# Side-chain changes in a minibinder against YjaB

The target was the bacterial putative N-acetyltransferase YjaB.

Target sequence: MTTSIRSSRPSDFPRTLDIWRSAVMATHDFLTVEDFAAIEEMVATQYLPQAELWIAADVGDIALGFMGMTGAQIDALFVHADARGGGVGRALVEHAAALHPVLTVDVNEQNASGAGFYASLGFETTGRSPVDDDGRPYPLLHLRRS

Starting binder sequence: SEEERRERHAENVASLHEFFRGWLEREGEEIARMSEEERRRLVNGLWELLKPFGFRLAEVHRIFQEEFRRWRERQ

A model of the two together, with the target as the first chain:
Amino acid sequence: MTTSIRSSRPSDFPRTLDIWRSAVMATHDFLTVEDFAAIEEMVATQYLPQAELWIAADVGDIALGFMGMTGAQIDALFVHADARGGGVGRALVEHAAALHPVLTVDVNEQNASGAGFYASLGFETTGRSPVDDDGRPYPLLHLRRS
Amino acid sequence: SEEERRERHAENVASLHEFFRGWLEREGEEIARMSEEERRRLVNGLWELLKPFGFRLAEVHRIFQEEFRRWRERQ
Repeated sequence: MTTSIRSSRPSDFPRTLDIWRSAVMATHDFLTVEDFAAIEEMVATQYLPQAELWIAADVGDIALGFMGMTGAQIDALFVHADARGGGVGRALVEHAAALHPVLTVDVNEQNASGAGFYASLGFETTGRSPVDDDGRPYPLLHLRRS
Repeated sequence: SEEERRERHAENVASLHEFFRGWLEREGEEIARMSEEERRRLVNGLWELLKPFGFRLAEVHRIFQEEFRRWRERQ
């Protein structure tokens, strides 16, 4: 599968929401329909319309995935459910690696598939969040690739 | 700018409060029956969806606990 990476355009927006919805529905089945819709509304109105994203697109310029970054930190990475397993996530991260000699990402420790994905791309754990105000550890991993 | 980022974050914080209030209005009794560990895991899972907005995990938990306390006081 040939994937190209480009900067987002405002016209990508309805498709970026479709990507987000498909990816989240496949992995977050604990939400009721109403709770999912409420988060989707936040994403659709407060994040995606203003987001500056890297878009992974096929040869027909159909977006297959997107990545949001703050500096060298990856803060969003979503691949359309129909495009999973085709190297889209890898292409996005490799694009970021070409731009930043050091990359970071924070992952929920309980998200083994997410942590495994980044490990397969050369990320290593550099730390964990400390305990919260009540002394309970947050299950958050700080990952770094250099 | 940093000021624009701070203003946007404040709006996102307000939206997260509103999300948790609505969630608790719909499911608060079920959430209250969970163990503290179960609630923590649920909120951790939500953070994965919220981190694109720039939320730190501790911040999401703090906001949830505030809204949960308020919801319980209304019962």

All structures and binding outcomes described here were inferred by computation, and none was measured.

## Round 1: R26K

Binder R26, in helix 1, lay against target E34 and formed salt bridges with both E34 and D35. With R26K applied, binding was predicted to weaken, and the starting sequence remained the working design. The lysine only grazed target E34 and made neither bridge. Since the charge was unchanged, the loss probably reflected the longer reach and broader hydrogen bonding of arginine's guanidinium group.

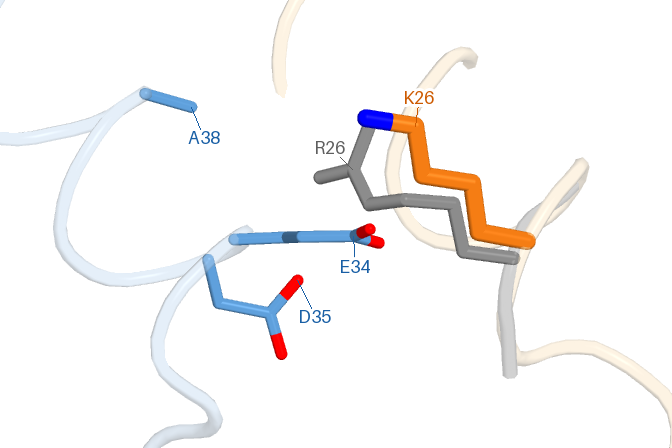
R26K near target E34, D35 and A38, with the old side chain in gray, the new one in orange and target residues in blue. In every panel, a dashed line is a polar contact in that particular model; a bond that most other predictions lack is treated as absent in the text.

## Round 2: A58E

In helix 3, binder A58 rested on target Y138. A58E was predicted to be a wash and was not kept. Glutamate met the same tyrosine and added no polar contact, suggesting that the position had room for a larger, charged residue but offered it no partner.

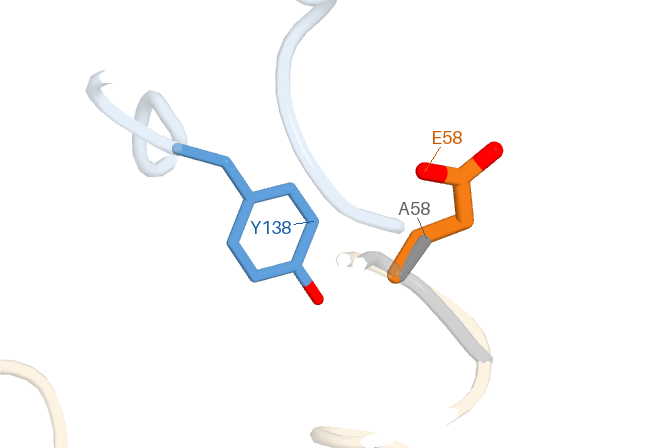
A58E beside target Y138.

## Round 3: E27H

Binder E27, in helix 1, held its negative charge close to that of target D35. Against the working design, the computed outcome for E27H was a draw, and the change was set aside. Histidine contacted target T32 and hydrogen-bonded to D35, while binder W23 lost its own bond to that aspartate. One interaction may simply have replaced another.

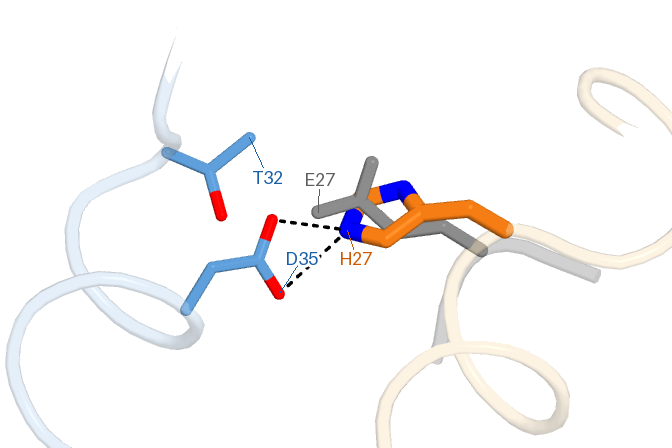
E27H with target T32 and D35.

## Round 4: R41E and L42V

These changes affected neighbours in helix 2, where binder R41 touched target Q110 and binder L42 touched target F30. No effect on affinity was expected from the pair, and neither was retained. Both new residues kept the old partners. The contact with neutral target Q110 apparently did not depend on charge, and valine seemed to give target F30 enough nonpolar surface.

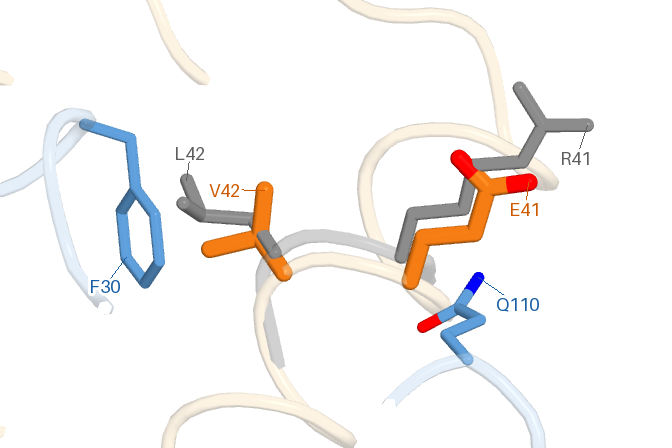
R41E and L42V with target F30 and Q110.

## Round 5: R26Q and E27K

In helix 1, binder R26 bridged to target E34 and D35, and binder E27 sat near the latter. With R26Q and E27K together, predicted affinity declined, so the working design stood. Glutamine made only marginal contact with target E34, while lysine lay against target T32 and D35 without forming a salt bridge. The changes were not separated here, but round 1 suggested that losing the arginine contributed.

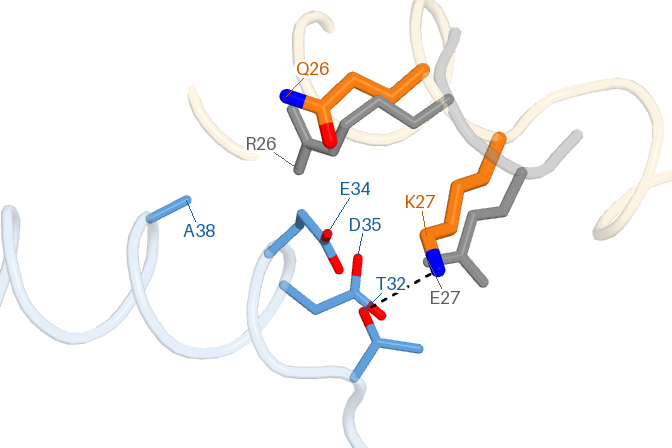
R26Q and E27K near target T32, E34, D35 and A38.

## Round 6: S15N and K51Y

Binder S15, in helix 1, hydrogen-bonded to target Q46, and binder K51, in helix 2, to the backbone of target D106. When S15N and K51Y were applied, modelled binding weakened, and both were dropped. Asparagine preserved the bond to target Q46, whereas tyrosine gave up the backbone bond and settled against target D75 and A76. That lost bond was a plausible cause, although nearby contacts also shifted and neither change was tested alone.

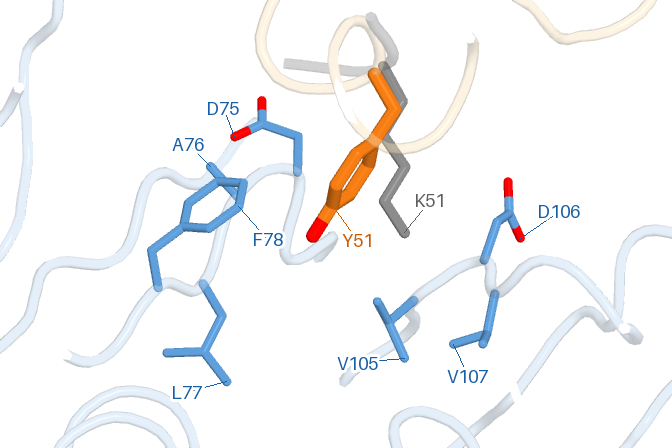
K51Y among target D75, A76, F78 and D106.

## Round 7: L46M

Binder L46, in helix 2, leaned on target F30. L46M was predicted to be a setback and was discarded. Methionine contacted target L31 instead, and binder R40 lost its contact with target Y138. Branched leucine may have fitted the aromatic ring better than the more flexible methionine could.

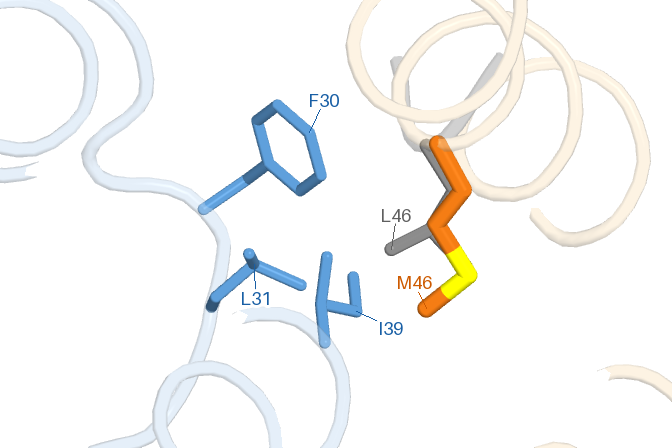
L46M with target F30, L31 and I39.

## Round 8: L50F and A58E

Binder L50, in helix 2, scarcely reached target M42, while binder A58, in helix 3, rested on target Y138. Relative to the working design, the computed outcome for L50F with A58E was a large gain, and both changes were carried forward.

Phenylalanine sat against target I39 and M42, whereas glutamate only brushed target P130. The backbone of binder G45 gained a hydrogen bond to target H28, and binder E48 exchanged its bond to the backbone of target N108 for one to N111. Because A58E alone had been neutral in round 2, L50F was the likely source of the gain. Its larger ring presumably filled hydrophobic space that leucine had left open.

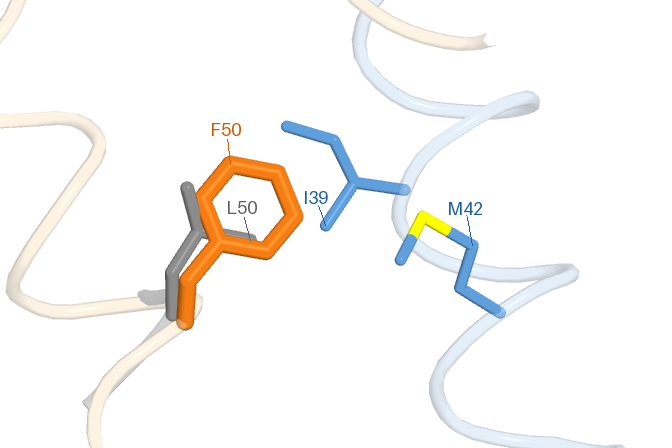
L50F beside target I39 and M42.

## Round 9: E11Q

Binder E11, in helix 1, made only glancing contact with target Q46. The expected effect of E11Q on affinity was negligible, and the change was not adopted. Glutamine remained just as peripheral, so removing the charge probably altered little that the target could sense.

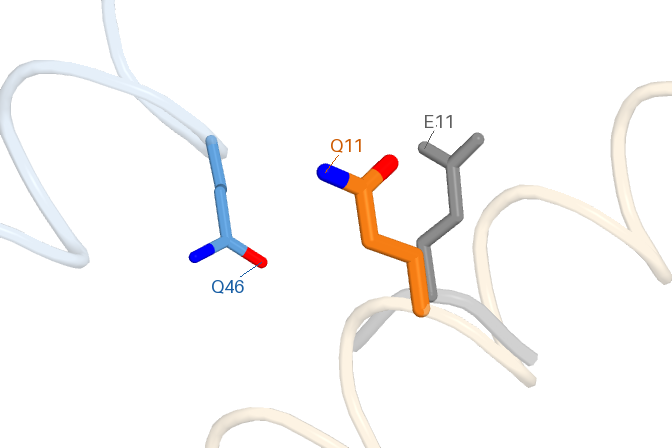
E11Q near target Q46.

## Round 10: F19Q

The ring of binder F19, in helix 1, covered target D35, A38 and I39. Predicted affinity with F19Q showed no real departure from the working design, which kept its phenylalanine. Glutamine contacted target A38, I39 and M42 and hydrogen-bonded to the backbone of A38. Its methylene groups and amide may together have made up for the missing ring.

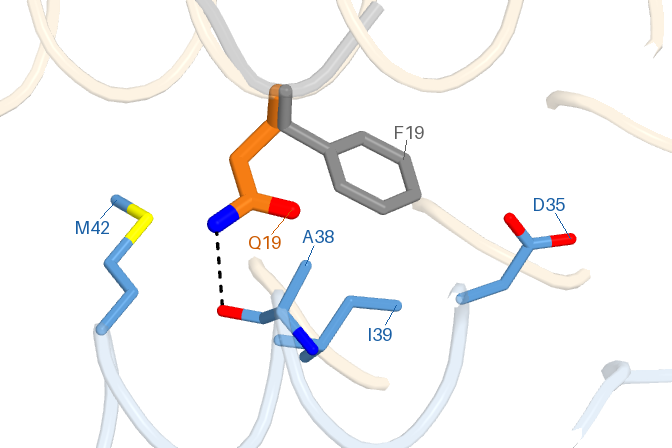
F19Q with target D35, A38, I39 and M42.

## Round 11: R40E and K51R

In helix 2, binder R40 formed a salt bridge with target D132, while binder K51 touched target D75 and bonded to the backbone of target D106. With R40E and K51R applied, binding was predicted to persist much as before, and neither was kept. Glutamate bridged to target R136 but now faced the like charge of D132. Arginine retained the lysine's contacts and added a bond to the backbone of target I74. With opposite target charges so close together, reversing the binder's charge may have merely swapped attraction and repulsion.

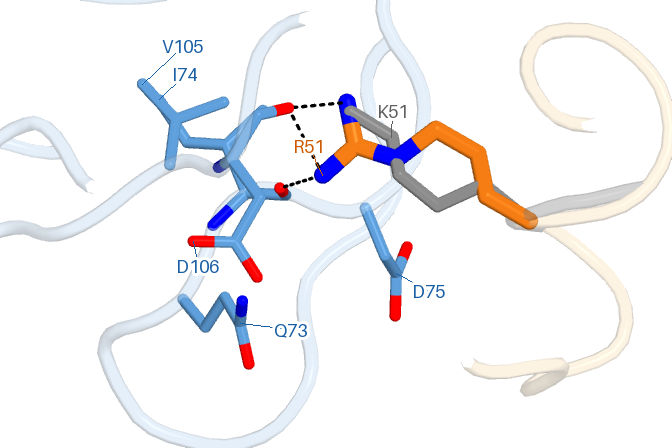
K51R among target I74, D75 and D106.

## Round 12: E11N

Binder E11, at the fringe of target Q46 in helix 1 of the binder, was next replaced by asparagine. In the predictions, E11N was likely a wash, and glutamate stayed. The shorter amide also just skimmed target Q46, supporting the inference that this position contributed little.

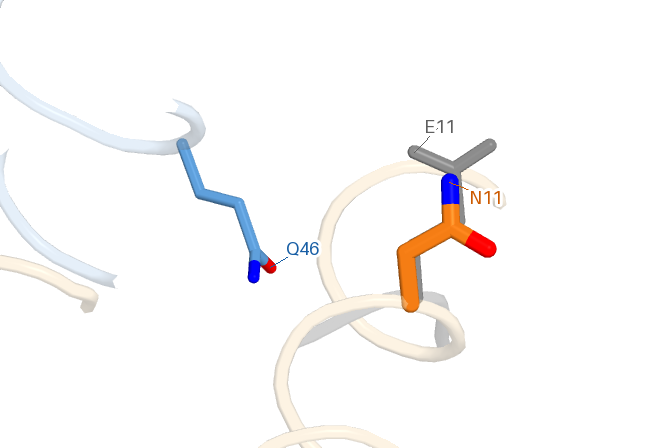
E11N near target Q46.

## Round 13: L16S and F19A

In helix 1, binder L16 lightly touched target M42, and binder F19 lay across target D35, A38 and I39. Compared with the working design, the modelled outcome for L16S with F19A was a large loss, and the pair was rejected. Serine remained marginal to target M42, and alanine kept only a faint contact with target A38. Unlike glutamine in round 10, alanine probably lacked the length to cover this surface. Serine might also have destabilized the binder's own helix, so the blame could not be divided.

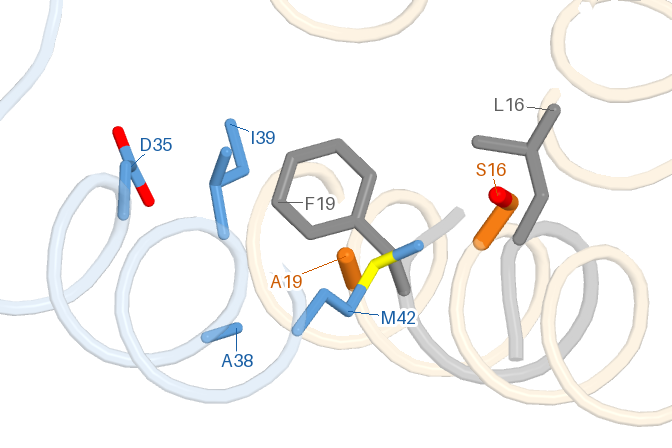
L16S and F19A with target D35, A38, I39 and M42.

## Round 14: F53V and L57A

Binder F53, in helix 2, nestled among target M42, V43, Q46 and Y47, and binder L57, in helix 3, met target L140. The predicted effect of F53V with L57A on affinity was strongly detrimental, and the working design was left alone. Valine hardly reached target V43, Q46 and Y47, and alanine was similarly distant from target L140. Both smaller residues probably left gaps, though their separate costs were unknown.

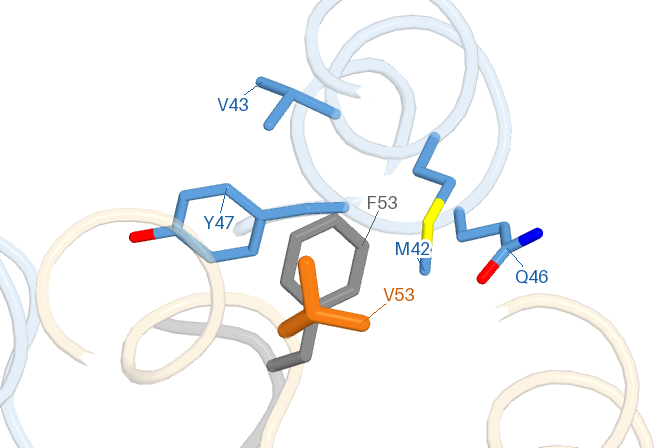
F53V among target M42, V43, Q46 and Y47.

## Round 15: N44L and P52M

In helix 2, binder N44 grazed target N108 and Y138, while binder P52 sat against target Y47, A76 and F78. With N44L and P52M, computed affinity stayed about level with the working design, and the pair was not taken forward. Leucine engaged target N108, Y138 and P139. Methionine reached target W20 and V43, keeping Y47 and F78 but leaving A76. The contacts did not explain why this broader packing brought no gain.

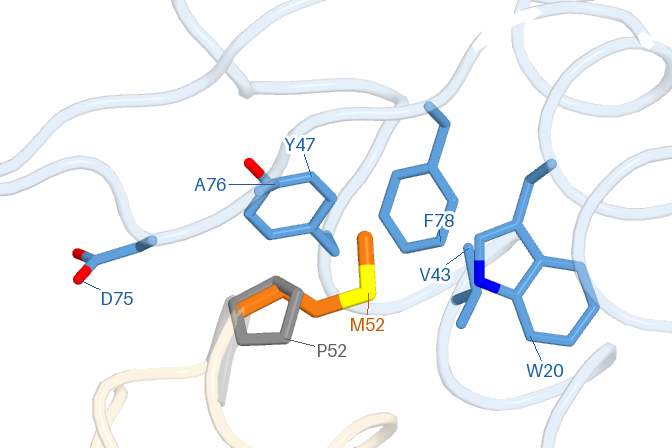
P52M among target W20, V43, Y47, A76 and F78.

## Round 16: F50L and F53W

In helix 2, binder F50 contacted target I39 and M42, and binder F53 contacted target M42, V43, Q46 and Y47. When F50L and F53W were applied, binding was predicted to weaken sharply, so both phenylalanines stayed. Leucine again scarcely reached target M42, tryptophan kept the old partners except target Q46, and binder G45 lost its bond to target H28. Undoing L50F could plausibly account for much of the decline, which left the effect of tryptophan uncertain.

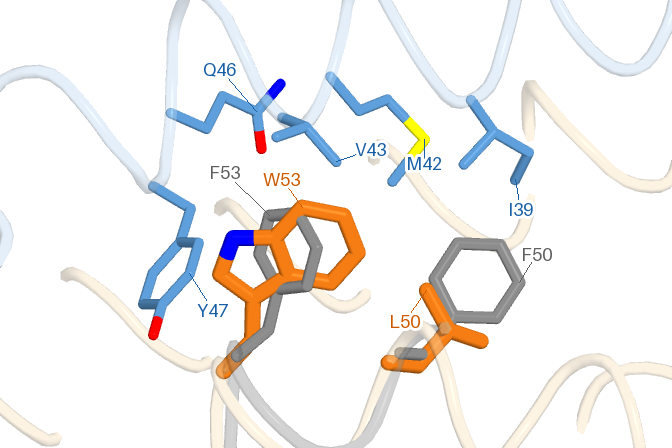
F50L and F53W with target I39, M42, V43, Q46 and Y47.

## Round 17: W23M

Binder W23, in helix 1, lay against target D35 and hydrogen-bonded to it. W23M was predicted to be an improvement and entered the working design. Methionine kept the contact without the hydrogen bond. Elsewhere, binder E27 gained a bond to target T32, and binder R40 came to rest against target R136. A more flexible side chain may have let the surfaces settle together, but each of those contacts had also appeared in a neutral round, so the cause remained unclear.

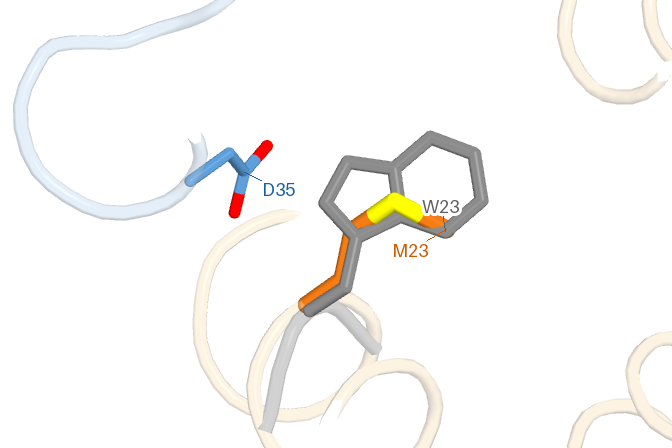
W23M beside target D35.

## The design with W23M, L50F and A58E

The best design overall carried W23M, L50F and A58E. It was predicted to bind far better than the starting design, and its interface was modelled with confidence.

Final binder sequence: SEEERRERHAENVASLHEFFRGMLEREGEEIARMSEEERRRLVNGLWELFKPFGFRLEEVHRIFQEEFRRWRERQ

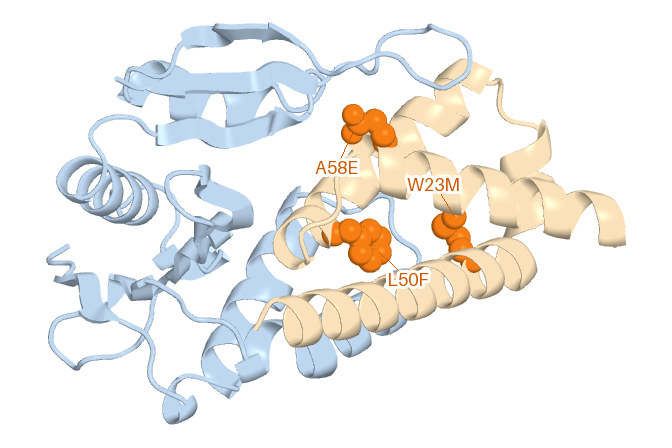
The whole final complex, with the target in pale blue, the binder in pale orange and the side chains changed by W23M, L50F and A58E as orange spheres.

## What the predictions favored against YjaB

Above all, the predictions favored filling the hydrophobic surface around target I39, M42, V43 and Y47 from binder helix 2. Phenylalanine at binder position 50 had the clearest support. Binder F53 beside it and L57 against target L140 also appeared important, although that evidence came from paired changes. Leucine was preferred to methionine at binder position 46.

In binder helix 1, the predictions favored arginine at position 26, facing acidic target E34 and D35, and methionine over tryptophan at position 23. Binder position 19 seemed to need enough length to cover target A38 and I39, which either phenylalanine or glutamine supplied. Back in helix 2, lysine or arginine at position 51 preserved the hydrogen bond to the backbone of target D106.

The changes to avoid, on this computed evidence, were replacing binder R26, shrinking the large hydrophobic side chains at the core of the interface and, less certainly, placing tyrosine at position 51. Binder positions 11, 27, 40, 41, 42, 44, 52 and 58 tolerated substitutions, alone or in pairs, without evident benefit. An added hydrogen bond or wider contact did not by itself raise predicted affinity, and the largest gain came where an aromatic ring reached a poorly covered hydrophobic patch.